Target, the archaeal UPF0235 protein AYK25_04275: MTSFTEAIKESKEGALLYLIVAPRSSQTVFPYKFNQWRKSIEIKVASAAKDNKANTEMIETLARFFQLSSNDVIIVNGEKSKEKIVCLRKVSKEIVIEKLKRFIHE

Starting design, an 81-residue minibinder: DEELKELLYEYYYYMYRAMMYVRMAEYHENRKKAAAKAAGEDEDDYWEYDDEDERLLNLQDENYQKAMKALDRMKEILAAA

Modelled complex:
């Protein structure tokens, strides 16, 4: 069984989070679930993909969840893709895992 | 050894299905990007998500999980031998 912790990597600046983003959803949900094949955590946002709206909502949603400034949530890869890598600055991998553990079910 | 043969069949069957749904998702995405391009939109910025995308994503992962269950069970049997 693949653990959700495979979606989280340590980095020099903080933690990297591997995501699959679903824009134009009926409601915003993070975390939605862990995708074992993609080794990524799914997030739903209400905003459309166009004009950076979904990315902005994703950043704000992550910032709220991890108690970070929006300036500390940086898209490292996949700005124009459903599959993204996001850096959470000033947060360790262990803290990210701890916060997610209560919300991701086996 | 009949259990191992059944599990190997299950593994390949579910992996094949997972890969099929990946290809269907790629086709669906490419069709949406082509439609966006035909409408004058920038297809590189078009990564919208609809109910079909969600259905295919779930099917990919559900079949992958079934394949991994079969693989894990095979590993248990071989480790016990």
């Amino acid at each position: 069984m693949t653990s959700f912790t495979e979606a989280i990597k340590e980095s020099k600046e903080g933690a990297l989070l591997y995501l699959i983003v679903a824009p134009r959803s009926s409601q915003t949900v993070f975390p939605y679930k862990f995708n074992q094949w993609r080794k990524s955590i799914e997030i739903k946002v209400a905003s459309a993909a166009k004009d950076n709206k979904a990315n902005t909502e994703m950043i704000e949603t992550l910032a709220r969840f991890f108690q970070l400034s929006s300036n500390d949530v940086i898209i490292v890869n996949g700005e124009k893709s459903k599959e993204k890598i996001v850096c959470l600055r000033k947060v360790s991998k262990e803290i990210v895992i701890e916060k997610l553990k209560r919300f991701i079910h086996e | 050894d009949e259990e191992l043969k059944e599990l190997l069949y299950e593994y390949y069957y579910y992996m094949y299905r997972a890969m099929m749904y990946v290809r269907m998702a790629e086709y669906h995405e490419n069709r949406k990007k082509a439609a966006a391009k035909a409408a004058g939109e920038d297809e590189d910025d078009y990564w919208e998500y609809d109910d079909e995308d969600e259905r295919l994503l779930n099917l990919q992962d559900e079949n992958y999980q079934k394949a991994m269950k079969a693989l894990d069970r095979m590993k248990e049997i071989l480790a016990a031998a």

The binder met the target with two helices and the acidic loop between them. Binder M15, M19, V22 and Y64 surrounded target W37, while binder D61 hydrogen-bonded to the backbone of target Q36 and W37. The binder's loop laid W47, E48 and Y49 across a basic region that included target P23, R24, K80 and K82. Structures and binding outcomes here all came from prediction, with nothing measured.

The first variant, D1H, was predicted to bind better and became the parent sequence. Neither aspartate nor histidine at the binder's N-terminus made steady contact with the target. Elsewhere, binder E48 stopped packing against target R24, so the contacts did not explain the gain.

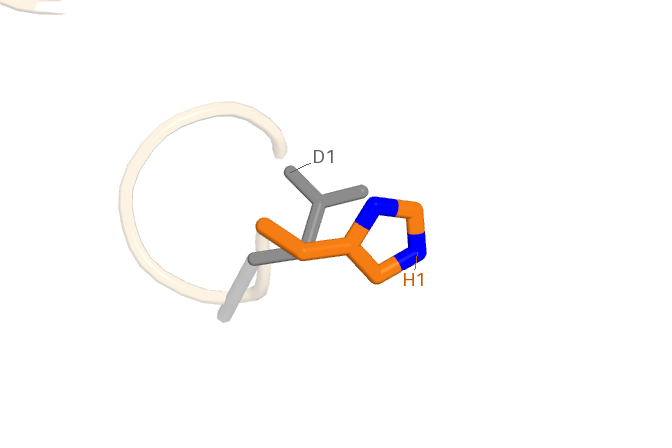
D1H, with no target residue near enough to draw; close-ups show the old side chain in gray, the new one in orange and target residues in blue. Throughout, dashed lines are the polar contacts of just the one model drawn; the text follows the consensus of the predictions, so the two can differ.

Y49S/Y64F had a strongly negative predicted effect. Binder Y49 had rested against target A22, P23 and K82, and Y64, in the second helix, against target Q36 and W37. The variant could not be placed reliably on the target, leaving it unclear whether the missing ring, the missing hydroxyl or their combination mattered.

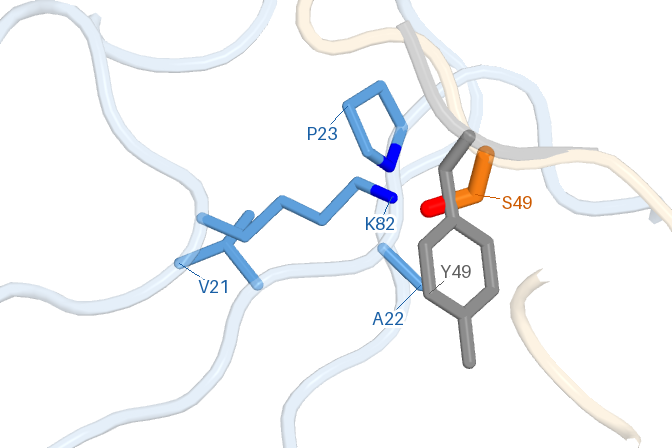
Y49S beside target V21, A22, P23 and K82.

E48D/Y49S was expected to enhance affinity, and both substitutions were carried forward. The shorter D48 kept the hydrogen bond to the backbone of target A49, gave up the one to target K50 and packed against target R24. Binder S49 still touched target A22 and formed a main-chain hydrogen bond with target P23, while the binder backbone at 47 and 48 bonded to target K82. Smaller side chains may have let the loop settle closer, though neither substitution could be credited alone.

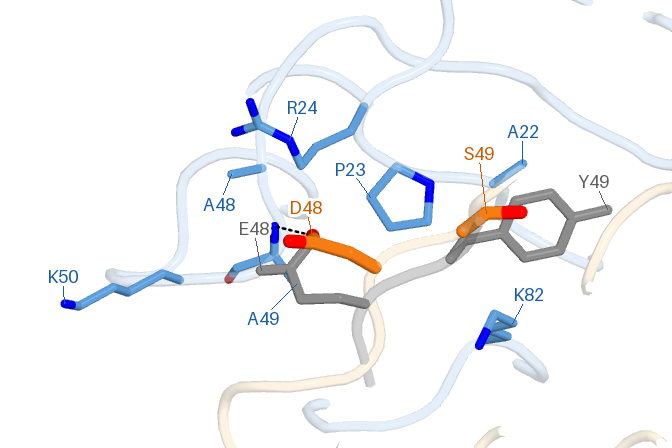
E48D/Y49S among target A22, P23, R24, A48, A49, K50 and K82.

E41K/M68A was predicted to bind much worse than the new parent sequence. In the binder's loop, E41 had grazed target K50, whereas lysine found no steady partner. Both methionine and alanine at helix position 68 only brushed target M1. Binder D48 lost its backbone bond to target K82. Charge reversal near a basic surface may have been costly, but such light contacts hardly explained so large a drop.

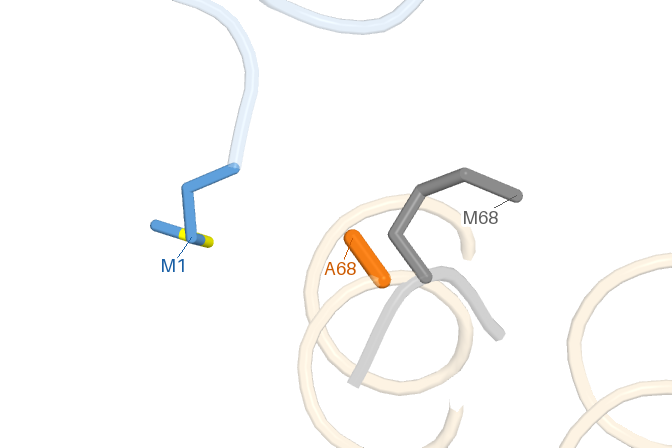
M68A near target M1.

S49W was predicted to be strongly deleterious. The indole reached target I20, A22, P23 and K82, but the main-chain bond to target P23 disappeared, as did those from binder W47 and D48 to target K82. Binder E54 also came near the like-charged target E42. The bulky ring plausibly gained packing at the expense of the loop's fit.

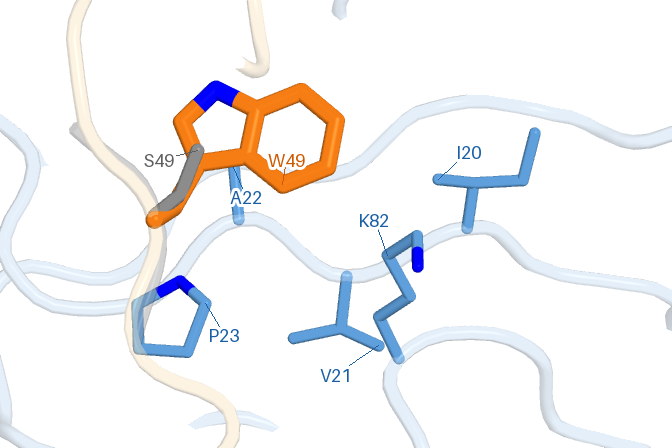
S49W against target I20, V21, A22, P23 and K82.

A18V/S49W was predicted to be neutral, and the parent sequence stayed. W49 made the same contacts as before, with the same backbone bonds missing. In the first helix, V18 touched target W37 as alanine had, while binder Q60 gained a hydrogen bond to that residue and binder D53 a salt bridge with target K82. Compared with S49W alone, valine appeared to offset the penalty, perhaps by filling more space beside target W37.

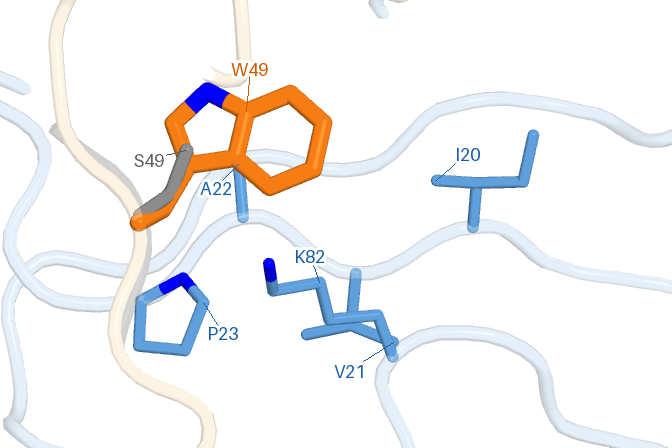
S49W, from A18V/S49W, with target I20, V21, A22, P23 and K82.

D53H/Q60L was expected to hurt badly. In the binder's second helix, D53 had lightly touched target K82, and Q60 had hydrogen-bonded to target R38. No dependable model of the new complex emerged. Removing an acid near lysine and putting a hydrocarbon near arginine were both plausible causes.

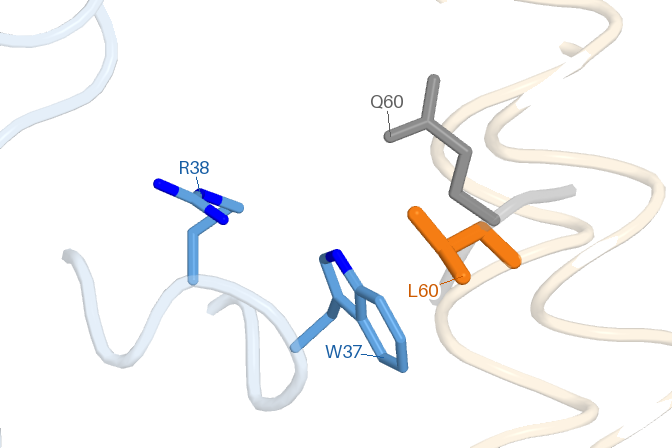
Q60L beside target W37 and R38.

For E54D/D61Y, the predicted effect was strongly negative. Binder E54 had formed a salt bridge with target K44, and D61 had nestled against target N35 and Q36, bonding to the backbone of target Q36 and W37. The variant's placement was too uncertain to read contacts from. A shorter acid might have fallen short of the lysine, and tyrosine would be a poor replacement for a compact carboxylate against a loop backbone.

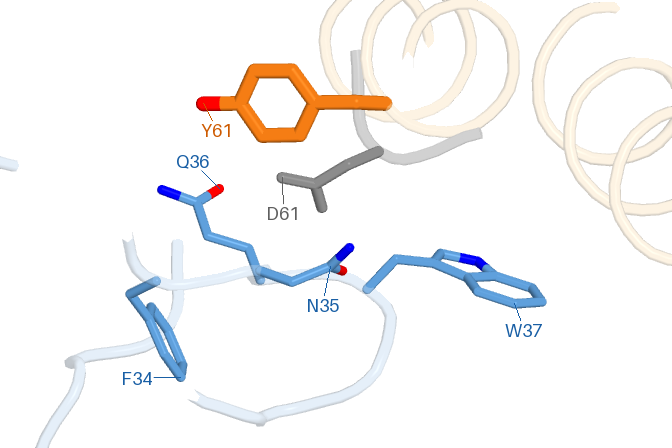
D61Y with target F34, N35, Q36 and W37.

S49F/Q65Y was expected to reduce affinity sharply. Phenylalanine covered target A22, P23 and K82 but lacked serine's main-chain bond, and binder D48 slipped off target A48. In the second helix, Y65 leaned on target M1, whereas glutamine had touched target Q36. This was consistent with a ring at 49 disturbing the loop, although Q65Y could have contributed.

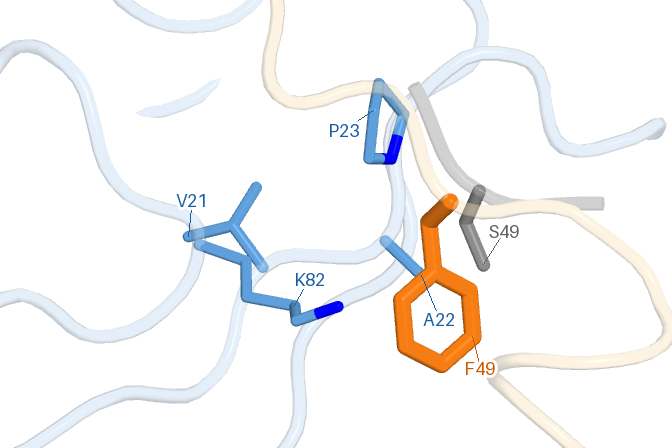
S49F next to target V21, A22, P23 and K82.

E29D/Y64F was predicted to bind worse. D29, in the first helix, kept the salt bridge to target K82, and F64 still lay against target Q36 and W37, but binder W47 and D48 lost their backbone bonds to target K82. The shorter acid may have repositioned that lysine, or the tyrosine hydroxyl may have mattered. Both variants containing Y64F had fared poorly, though neither isolated it.

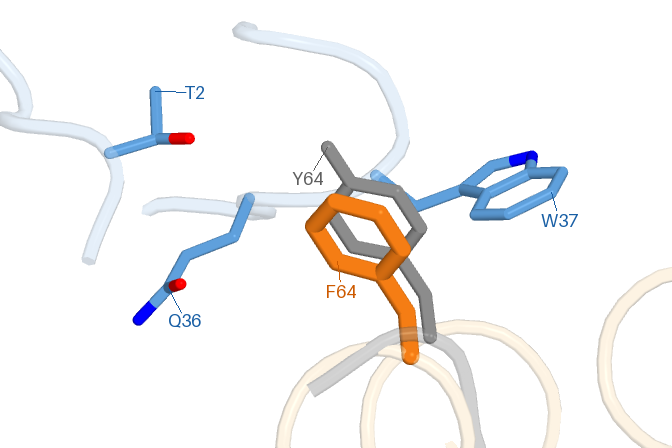
Y64F with target T2, Q36 and W37.

E41Q/Y64V had a large negative predicted effect. Q41 lost the faint contact with target K50, while V64 still reached target Q36 and W37. Binder D61 traded packing against target Q36 for a salt bridge with target K33, and the loop's backbone bonds to target K82 vanished. Valine probably covered less surface than the aromatic ring, but the lost charge at 41 was another candidate.

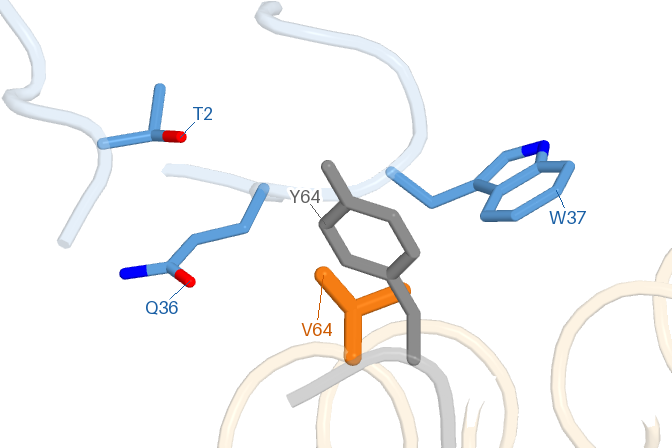
Y64V with target T2, Q36 and W37.

W47L left predicted binding about the same and was not kept. This loop tryptophan had contacted a broad patch including target V21, P23, A49, N55 and K80 through K82, whereas leucine only skimmed target P23, A49 and K82. Neighbouring binder Y46 stepped in, packing against target P23 and A49 and hydrogen-bonding to target N55, which may have compensated.

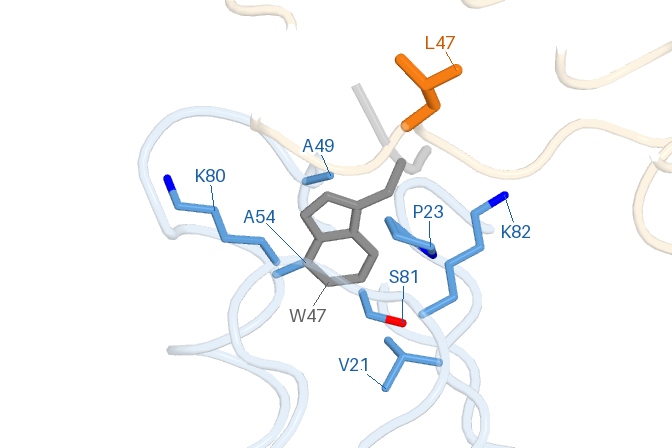
W47L amid target V21, P23, A49, A54, K80, S81 and K82.

D44N was predicted to be neutral, so the parent sequence was unchanged. Both the acid and the amide made only glancing contact with target K80, suggesting that this particular loop charge contributed little.

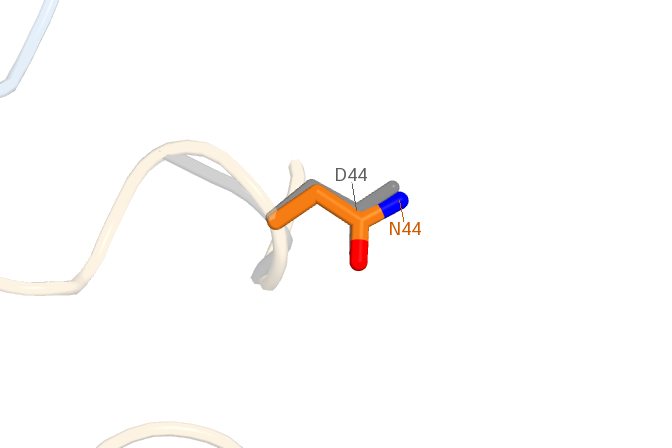
D44N, with no target residue close enough to draw.

M15H/N58D was expected to hurt. H15 stayed against target W37, though histidine is more polar than methionine. Binder D58 turned a hydrogen bond with target K33 into a salt bridge, but both it and binder E54 sat near the acidic target E42, and E54 lost its bridge to target K44. Repulsion, poorer packing at 15 or both may have outweighed the new ion pair.

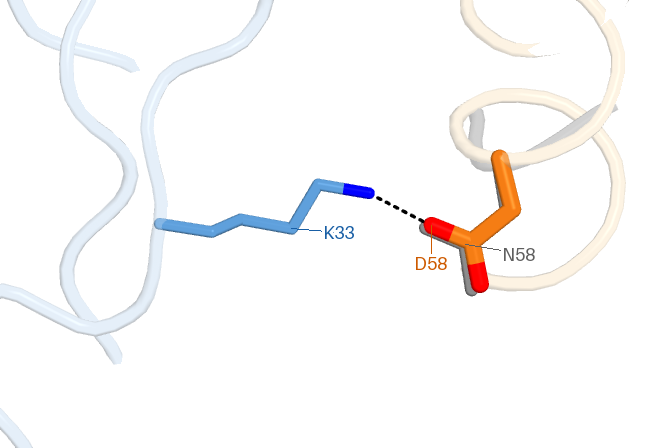
N58D beside target K33.

W47H was predicted to be deleterious. Histidine kept the backbone bond to target K82 but none of tryptophan's packing. Binder Y46 moved in and binder E29 lost its bridge to target K82, both as with leucine, but this time the bridge from binder D45 to target K80 also broke. That extra loss, or histidine's polarity, might explain why leucine was better tolerated.

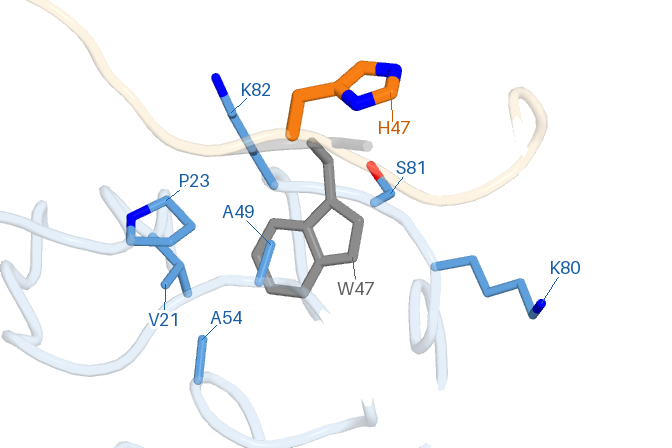
W47H amid target V21, P23, A49, A54, K80, S81 and K82.

E41D had essentially no predicted effect and was not retained. Aspartate lost the marginal contact with target K50, which therefore seemed dispensable. Unlike lysine and glutamine it preserved the negative charge, although those two had come with second substitutions.

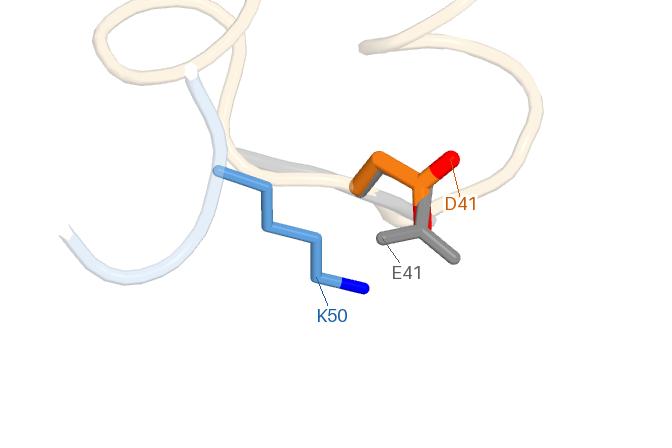
E41D near target K50.

A18V/Q60E was expected to help and became the parent sequence. Binder E60 replaced glutamine's hydrogen bond to target R38 with a salt bridge and joined V18 in packing against target W37. Binder D53 gained a bridge to target K82 and L57 a contact with target E42, while W47 lost its backbone bond. Charge pairing and snugger packing probably both contributed, but their shares could not be separated.

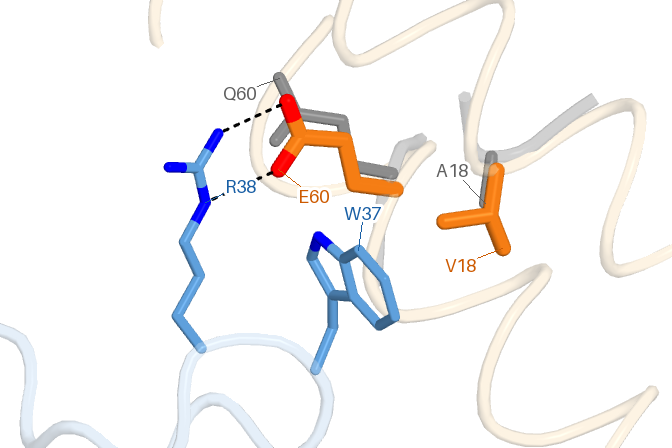
A18V/Q60E with target W37 and R38.

That variant was the best overall, carrying D1H/A18V/E48D/Y49S/Q60E. Its interface was modelled with confidence, and it was predicted to bind far better than the starting design.

Final sequence: HEELKELLYEYYYYMYRVMMYVRMAEYHENRKKAAAKAAGEDEDDYWDSDDEDERLLNLEDENYQKAMKALDRMKEILAAA

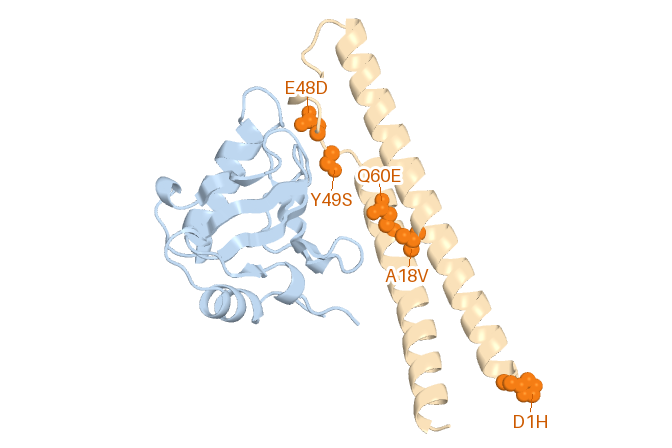
The whole final complex, with the target in pale blue, the binder in pale orange and side chains that differ from the start as orange spheres.

Taken together, the predictions favored a hydrophobic cradle for target W37, built from binder M15, V18, M19, V22 and Y64. Around it they favored well-placed polar groups: binder E60 for target R38, D61 for the backbone of target Q36 and W37, E54 for target K44, D53 for target K82 and a neutral N58 for target K33. Much of that evidence came from paired substitutions.

In the binder's loop, the predictions favored a short acid at 48 near target R24, a small serine at 49 beside target A22, and tryptophan at 47, with leucine tolerated. The loop's backbone bonds to target P23 and K82 were absent from the final model, so they did not appear essential. The clearest things to avoid were histidine at 47 and an uncompensated bulky ring at 49. More tentatively, the predictions argued against adding an acid near target E42, replacing binder Y64, or removing the binder's acids at 41, 53 and 61.